Biochemist: Our target is Protein aveugle from Thoracicalcarea, possibly just one domain of it: MTRASAPPRLVYRWSVTDVQKWLRRHLSDYHSLYSEHFLQHDIAGAALVRLSRPQLQNMGIADPKHREDIYREIAKLRLKSDLLEIRNVYTNVKGDAVLV

The starting binder is an antibody Fv, numbered sequentially along each chain: VH: QVQLQQSDAELVKPGASVKISCKASGYTFTDIDMHWAKQKPEQGLEWIGYIDPENGDTKYNEKFKGKATLTADKSSSTAYMQLNSLTSEDSAVYFCKRGTYGHWGQGTTLTVSS VL: DIQMTQSPASLSVSVGETVTITCRASENIDDNFAWYQQKQGKSPQLLVYAADFLADGVPSRFSGSGSGTQYSLKINSLQSEDFGSYYCQHFYSTPYTFGGGTRLEIK

The two are predicted to dock like this:
């Protein structure tokens, strides 16, 4: 039996574990540096898609280039999630803004 | 630096109630759920429940419903667990834990004896 | 409720040996899983999260593996500071149950 687990398609439903897997897969260098920052702040999918650049700094990600790279990947993820929600007749999209 | 400071050991009589505290520092208290666990030497660890300190929402292990009540005080960054109708079976070390994989408090030993 | 069956319950081994501890979940938990180490008189400390992610500061001689219902912790070249108790826990659905624990004694 091989490993077949995949995170839910809607990022909002991701567990803390799913976020860690995503971080390792898509931002592997930053997973090495910051996995504990995300883990210790209990970042699950709902929190992940709402993270702002100031919140990344408050989590201890002090390098602004690292914050921008991470924020950019979160933004991509948020866009994919918003497109899935539109197909499910849920909430609208406000450009880069995340519904609170 | 994240710290969870639990209240001191308690010695209480059967039938009483006790309130164990867990004071959080080094992070924004309301951002992360607080979990509680019970440890008896012969029975290992049991998960009691968690509280969302932002809005007070709780989730309990069914085994502990009616026994444990979880609360949180935002102004003091302190989570509480009240244990009611104590019996010798409630004698254990109780831990608070920050979030899913997070930091653990130092533990509070509760002894229930006549 | 998801049951976590942890084995062995206890183990006596010598420094330098390699040990494996296992946890089996009664249903798929999708790597929502952790290993903890607990020294006597202390609180548990995270060793491994998400099945195979090593927590910061944990020596590389520790490793986690598994998926689905079957998970393992391996300790290579056991050191004297590694003895104590080990617990697994899942986080797939409430209640977030623990395994029964493994007491590791060095002899």

Where does it sit?

Structural biologist: On a mostly helical site, including target Thr17, Gln20, Lys21, Arg24, Glu36, Leu39 and Gln40, with Ser15 and Asp42 in loops. Every structure and every gain, loss or tie here is computed rather than measured.

Biochemist: How does VH glycine 102 to valine, in CDR-H3, look for binding?

Structural biologist: Poor; predicted binding deteriorates. The glycine only grazes target Gln40. Valine may crowd the loop, but the variant has no reliable pose to show that.

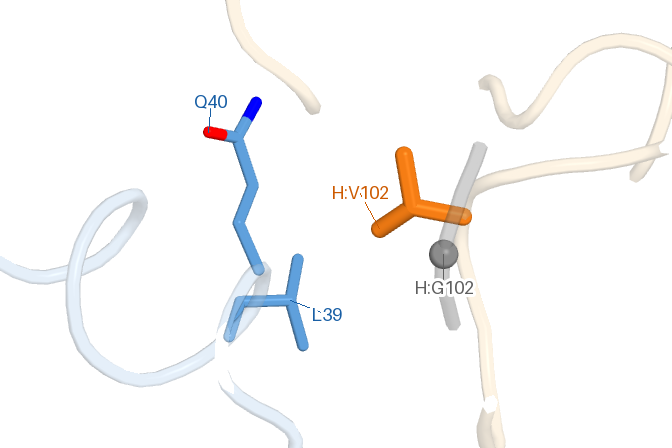
VH glycine 102 to valine, with the old residue gray, the new orange, and target Leu39 and Gln40 blue. Only one of the repeated predictions is pictured each time, with dashes for its possible hydrogen bonds; the text counts only contacts that most of the models share.

Biochemist: What would you expect from VH glycine 99 to asparagine, VL aspartate 31 to glutamine and VL phenylalanine 53 to tyrosine?

Structural biologist: Expect weaker binding. Originally, VH Gly99 brushes target Asp42, VL Asp31 pairs with target Lys21, and VL Phe53 lies against target Gln20, Lys21, Arg24 and His31. Glutamine cannot keep that salt bridge, though the new contacts are uncertain.

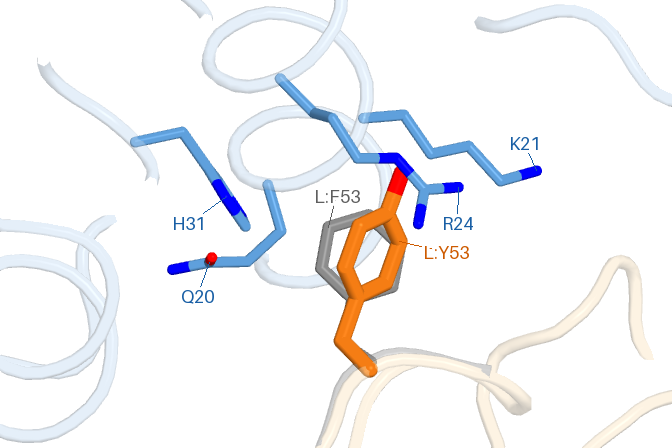
VL phenylalanine 53 to tyrosine, overlaid on the earlier pose, with target Gln20, Lys21, Arg24 and His31.

Biochemist: Would VH tyrosine 101 to arginine, VL tyrosine 49 to phenylalanine and VL phenylalanine 53 to leucine strengthen the grip?

Structural biologist: No, the modelled grip weakens. VH Tyr101 hydrogen-bonds to target Thr17, framework VL Tyr49 to target Gln20 and Ser35, and both touch target Leu39. The variant cannot be placed reliably, but arginine may suit that nonpolar neighbour poorly.

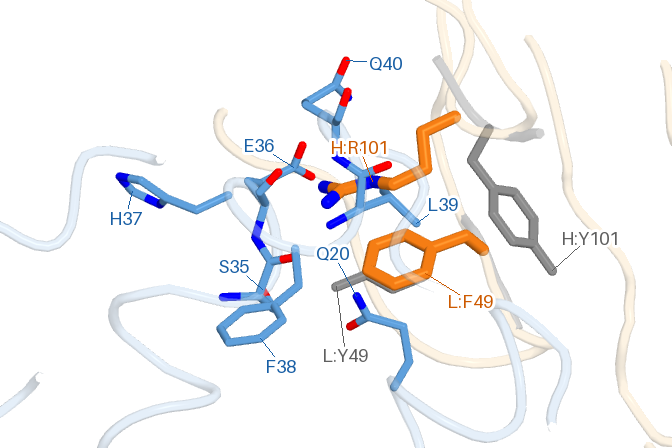
VH tyrosine 101 to arginine and VL tyrosine 49 to phenylalanine, overlaid near target Gln20, Ser35 and Leu39.

Biochemist: Do VH tyrosine 101 to isoleucine, VL aspartate 30 to tyrosine and VL alanine 50 to valine weaken or strengthen binding?

Structural biologist: They weaken it, by prediction. All three original residues lie near target Thr17, with VL Ala50 resting against it. Branched replacements might fit badly there, but the pose is unresolved.

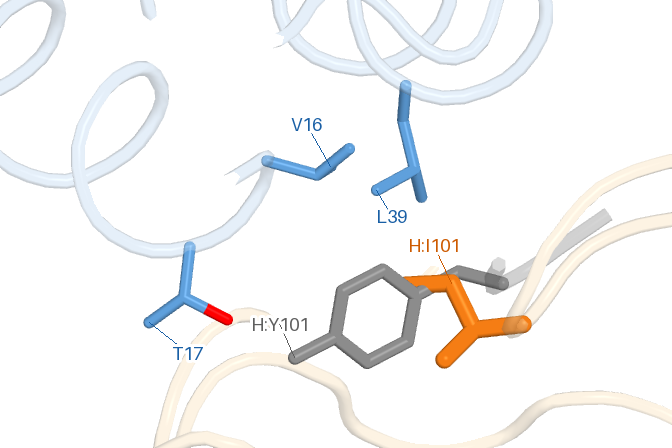
VH tyrosine 101 to isoleucine, overlaid near target Val16, Thr17 and Leu39.

Biochemist: With VH glycine 102 to tyrosine, VL tyrosine 49 to glutamate and VL alanine 50 to glycine, does it bind more tightly?

Structural biologist: No, less tightly in the model, so the starting design stays. No dependable pose emerges. Losing the VL Tyr49 ring against target Leu39 and the VL Ala50 methyl against target Thr17 may contribute.

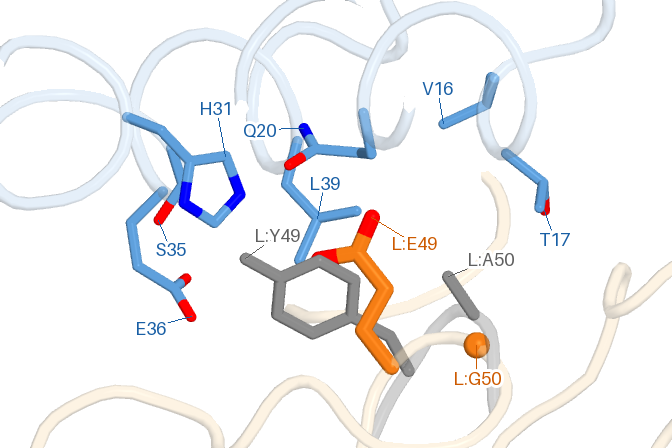
VL tyrosine 49 to glutamate and alanine 50 to glycine, overlaid near target Thr17, Gln20 and Leu39.

Biochemist: Any binding penalty from VH threonine 28 to asparagine, VL phenylalanine 53 to methionine and VL aspartate 56 to asparagine?

Structural biologist: None; it's a large predicted bonus, and all three carry forward. In CDR-L2, flexible VL Met53 keeps the packing against target Gln20, Lys21 and Arg24, though not His31. VL Asn56 removes a negative charge beside target Glu36 and gains a backbone hydrogen bond to it. VH position 28 makes no lasting contact either way, and VL Tyr49 loses its bond to target Gln20. Reduced repulsion is plausible, but no substitution is isolated.

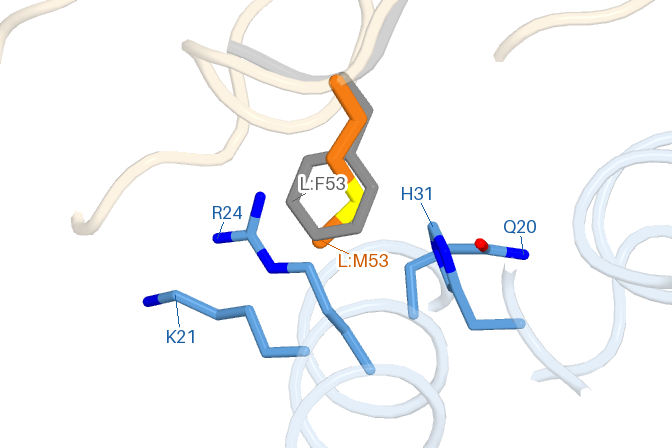
VL phenylalanine 53 to methionine, with target Gln20, Lys21, Arg24 and His31.

Biochemist: How do VH tyrosine 101 to arginine, VL aspartate 52 to phenylalanine and VL alanine 55 to glutamine look?

Structural biologist: Very poor; predicted binding falls far below the best design so far. The new geometry is uncertain, but phenylalanine cannot replace the salt bridge from VL Asp52 to target Arg24, and the VH Tyr101 ring is gone too.

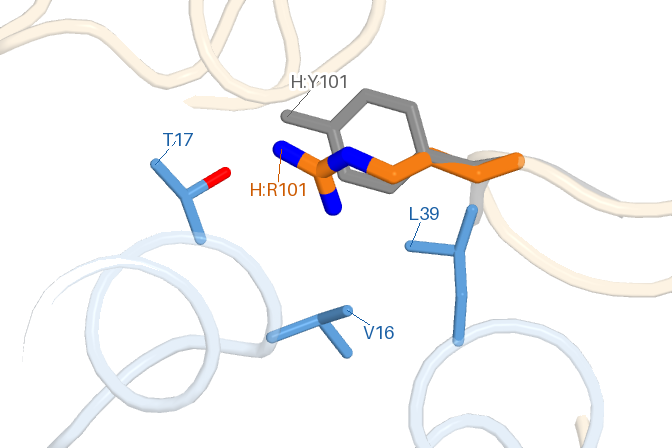
VH tyrosine 101 to arginine, overlaid near target Val16, Thr17 and Leu39.

Biochemist: What should I expect from VH arginine 98 to histidine, VH glycine 102 to isoleucine and VL tyrosine 49 to arginine?

Structural biologist: Expect much weaker binding. VH Arg98 hydrogen-bonds to the backbone of target Gln40, which shorter histidine may not reach, while VL Tyr49 supplies aromatic packing. Without a trustworthy pose, I cannot divide the blame.

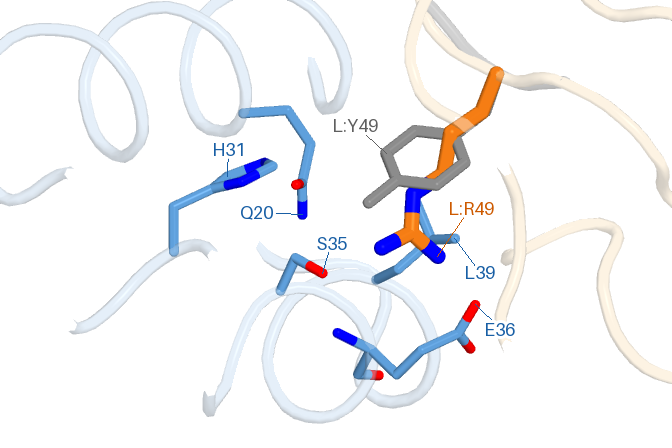
VL tyrosine 49 to arginine, overlaid near target Gln20, Ser35 and Leu39.

Biochemist: Would VL methionine 53 to threonine alone strengthen the grip?

Structural biologist: No, it greatly weakens the predicted grip. Threonine trades packing across target Gln20, Lys21 and Arg24 for a hydrogen bond to that arginine. VL Asn56 gains a bond to target Glu36, while VL Asn32 loses packing against target Thr17. Covering those long target side chains apparently matters more than adding hydrogen bonds.

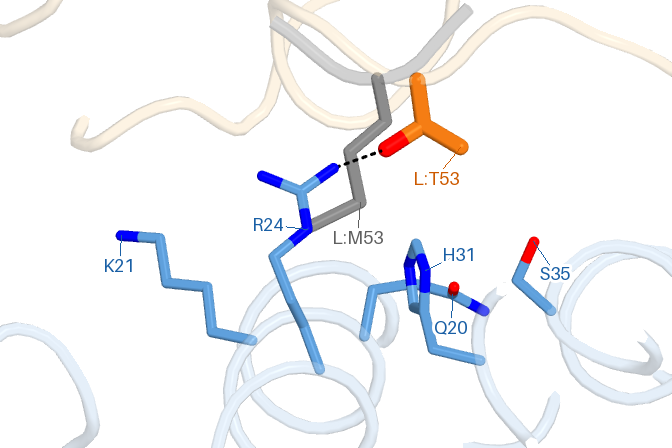
VL methionine 53 to threonine, with target Gln20, Lys21 and Arg24.

Biochemist: Do VH isoleucine 32 to leucine, VL aspartate 30 to glutamate and VL aspartate 52 to alanine weaken or strengthen binding?

Structural biologist: They sharply weaken computed binding. Beforehand, VH Ile32 rests against target His41 and Asp42, VL Asp30 pairs with target Arg9 and Lys21, and VL Asp52 with target Arg24. Alanine forfeits that last bridge, a possible cause, though the new arrangement is unclear.

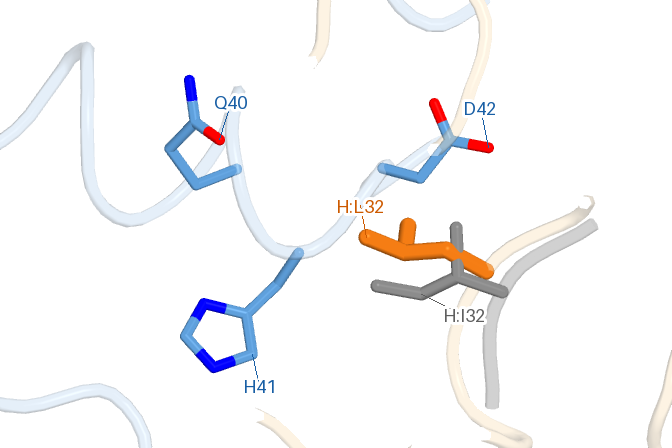
VH isoleucine 32 to leucine, overlaid near target Gln40, His41 and Asp42.

Biochemist: Does the VL phenylalanine 91 to leucine variant bind more tightly than the best design so far?

Structural biologist: Yes, more tightly by prediction, and it is kept. Neither residue at this CDR-L3 position touches the target consistently, so the contacts don't explain the gain.

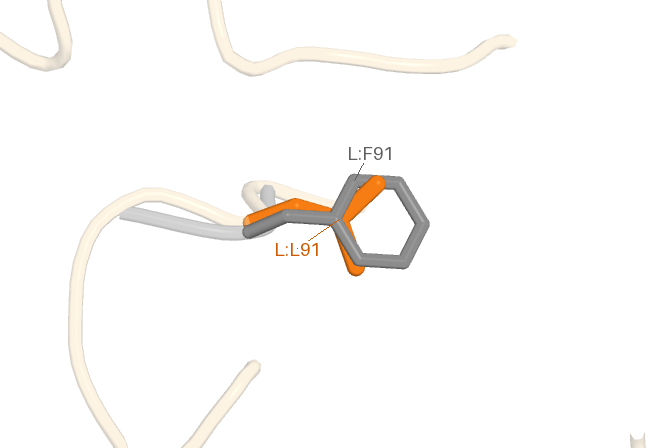
VL phenylalanine 91 to leucine, with no target residue close enough to draw.

Biochemist: Any penalty from VH arginine 98 to serine, VL tyrosine 49 to tryptophan and VL methionine 53 to histidine?

Structural biologist: Yes, a heavy predicted penalty, with no settled pose. Serine is probably too short to hold target Gln40 as arginine does, and both new rings may disturb the packing around target Gln20.

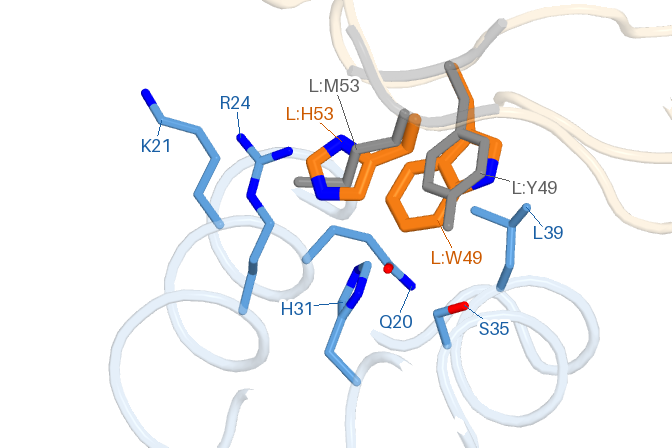
VL tyrosine 49 to tryptophan and methionine 53 to histidine, overlaid near target Gln20, Arg24 and Leu39.

Biochemist: How about VH glycine 99 to glutamate, VH tyrosine 101 to lysine and VL aspartate 31 to serine?

Structural biologist: Very poor; modelled binding drops steeply. This trial removes the ring against target Val16 and Leu39 and a salt bridge to target Lys21. Glutamate might also repel target Asp42, but its placement is unknown.

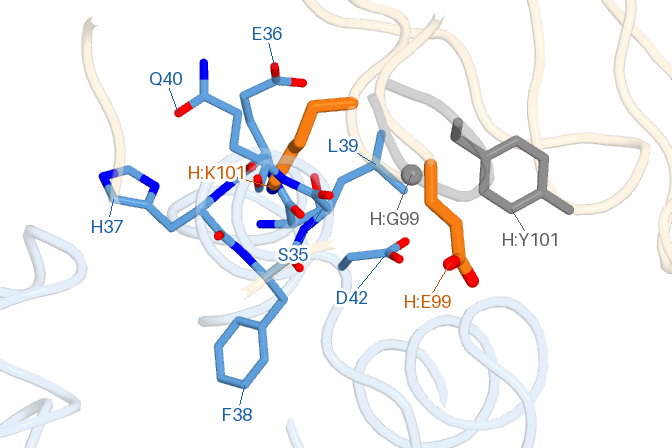
VH glycine 99 to glutamate and tyrosine 101 to lysine, overlaid near target Leu39, Gln40 and Asp42.

Biochemist: What would you expect from VH aspartate 33 to arginine, VL alanine 55 to lysine and VL asparagine 56 to aspartate?

Structural biologist: Expect stronger binding; all three are kept. VL Lys55 forms a salt bridge with target Glu36, where alanine has no stable contact. VL Asp56 restores a like charge beside that glutamate but makes a backbone hydrogen bond to it, and the lysine may offset the repulsion. VH position 33 has no persistent contact before or after. VL Met53 also reaches target His31, while VL Ala50 loses its packing against target Thr17. The credit belongs to the set.

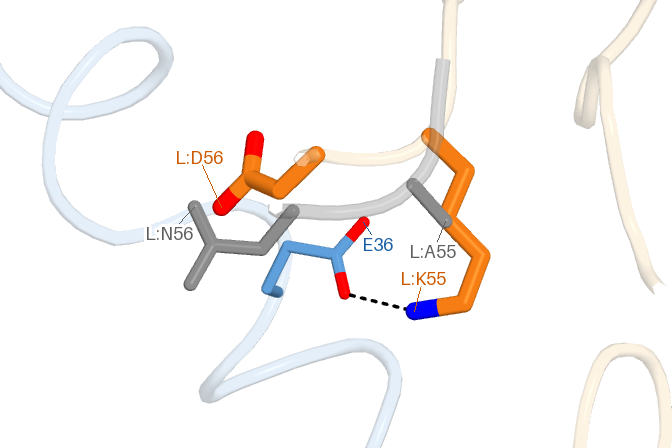
VL asparagine 56 to aspartate and alanine 55 to lysine, with target Glu36.

Biochemist: Would VL asparagine 32 to serine, VL tyrosine 49 to phenylalanine and VL aspartate 56 to asparagine strengthen the grip?

Structural biologist: No, predicted binding stays roughly level, and they are not adopted. VL Ser32 keeps only the hydrogen bond to target Thr17. VL Phe49 retains its packing but loses the bond to target Ser35, and VL Asn56 removes the like charge by target Glu36. Losses and gains may cancel.

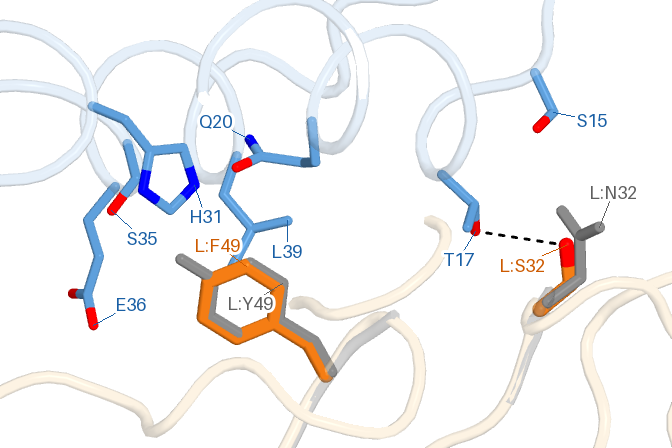
VL tyrosine 49 to phenylalanine and asparagine 32 to serine, with target Ser15, Thr17, Gln20, Ser35 and Leu39.

Biochemist: Do VL aspartate 30 to tyrosine, VL asparagine 32 to aspartate and VL lysine 55 to alanine weaken or strengthen binding?

Structural biologist: They greatly weaken it in the model. VL Tyr30 leans on target Arg3 instead of pairing with Lys21, and VL Ala55 loses the bridge to target Glu36. VL Asp32 still bonds to target Ser15 and Thr17, with less packing. The lost salt bridges are plausible causes.

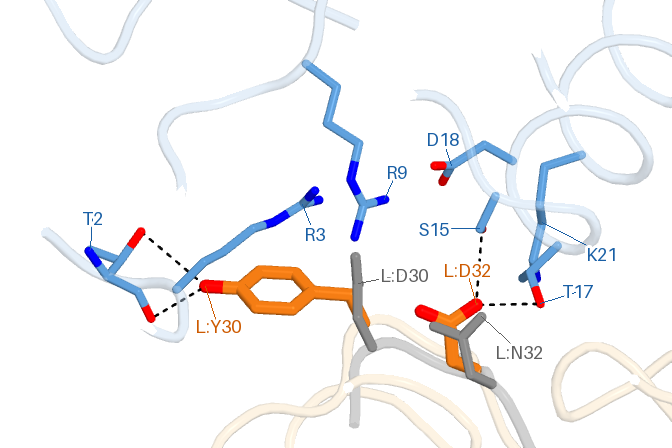
VL aspartate 30 to tyrosine and asparagine 32 to aspartate, with target Arg3, Ser15, Thr17 and Lys21.

Biochemist: Does the VH threonine 100 to methionine variant bind more tightly?

Structural biologist: No, less tightly, as computed. The backbone hydrogen bond to target Asp42 survives, but threonine's side-chain bond to it disappears, as does packing against target Val16. This CDR-H3 position seems to suit a compact residue offering both hydroxyl and methyl.

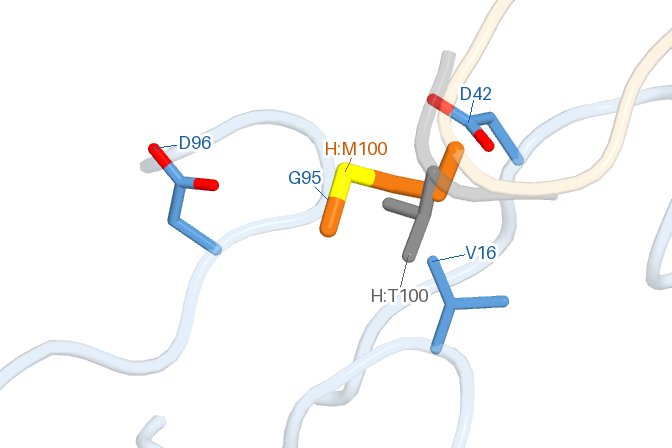
VH threonine 100 to methionine, with target Val16 and Asp42.

Biochemist: Any penalty from VH tyrosine 101 to proline?

Structural biologist: Yes, a large predicted one. Proline lacks the aromatic ring that meets target Val16 and Leu39 and the hydroxyl for target Thr17. It may also distort CDR-H3, though no reliable pose shows this.

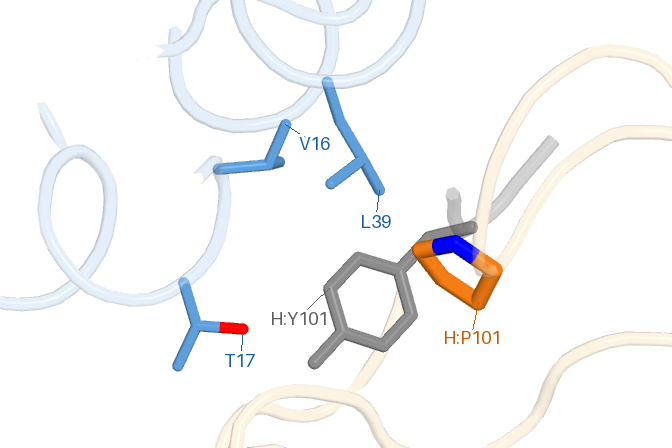
VH tyrosine 101 to proline, overlaid near target Val16, Thr17 and Leu39.

Biochemist: Which design comes out best overall?

Structural biologist: The one carrying VH Asn28 and Arg33 with VL Met53, Lys55 and Leu91, and VL position 56 back at aspartate. Its predicted binding is far better than the start's, with a confidently modelled interface: VH: QVQLQQSDAELVKPGASVKISCKASGYNFTDIRMHWAKQKPEQGLEWIGYIDPENGDTKYNEKFKGKATLTADKSSSTAYMQLNSLTSEDSAVYFCKRGTYGHWGQGTTLTVSS VL: DIQMTQSPASLSVSVGETVTITCRASENIDDNFAWYQQKQGKSPQLLVYAADMLKDGVPSRFSGSGSGTQYSLKINSLQSEDFGSYYCQHLYSTPYTFGGGTRLEIK

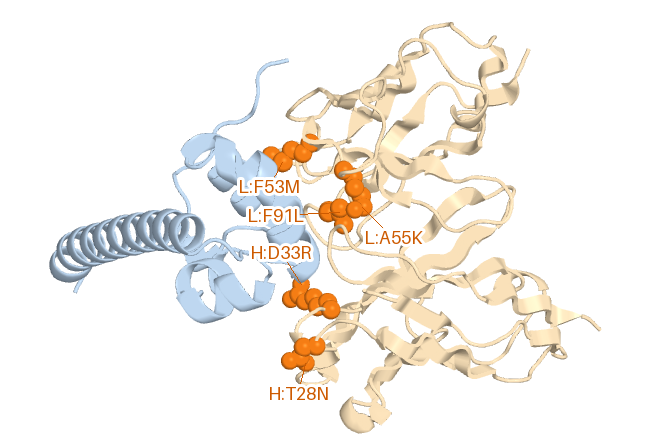
The whole final complex, target pale blue and binder pale orange, with side chains that differ from the start as orange spheres.

Biochemist: So what does this target want from a binder?

Structural biologist: The predictions favor packing supported by complementary charges. In VH, that means aromatic Tyr101 against target Val16 and Leu39, compact Thr100 bonding to target Asp42, and long Arg98 reaching target Gln40. In VL, they favor Met53 across target Gln20, Lys21 and Arg24, a tyrosine-sized ring at 49, and a small hydrogen-bonding residue at 32. Acids at VL 30, 31 and 52 meet target Lys21 and Arg24, while VL Lys55 meets target Glu36.

They disfavor threonine at VL 53, methionine at VH 100 and giving up those salt bridges, and every variant replacing VH Tyr101, Gly99 or Gly102 fares worse. Most substitutions come in groups, so preferences at individual positions are firmest where one changes alone.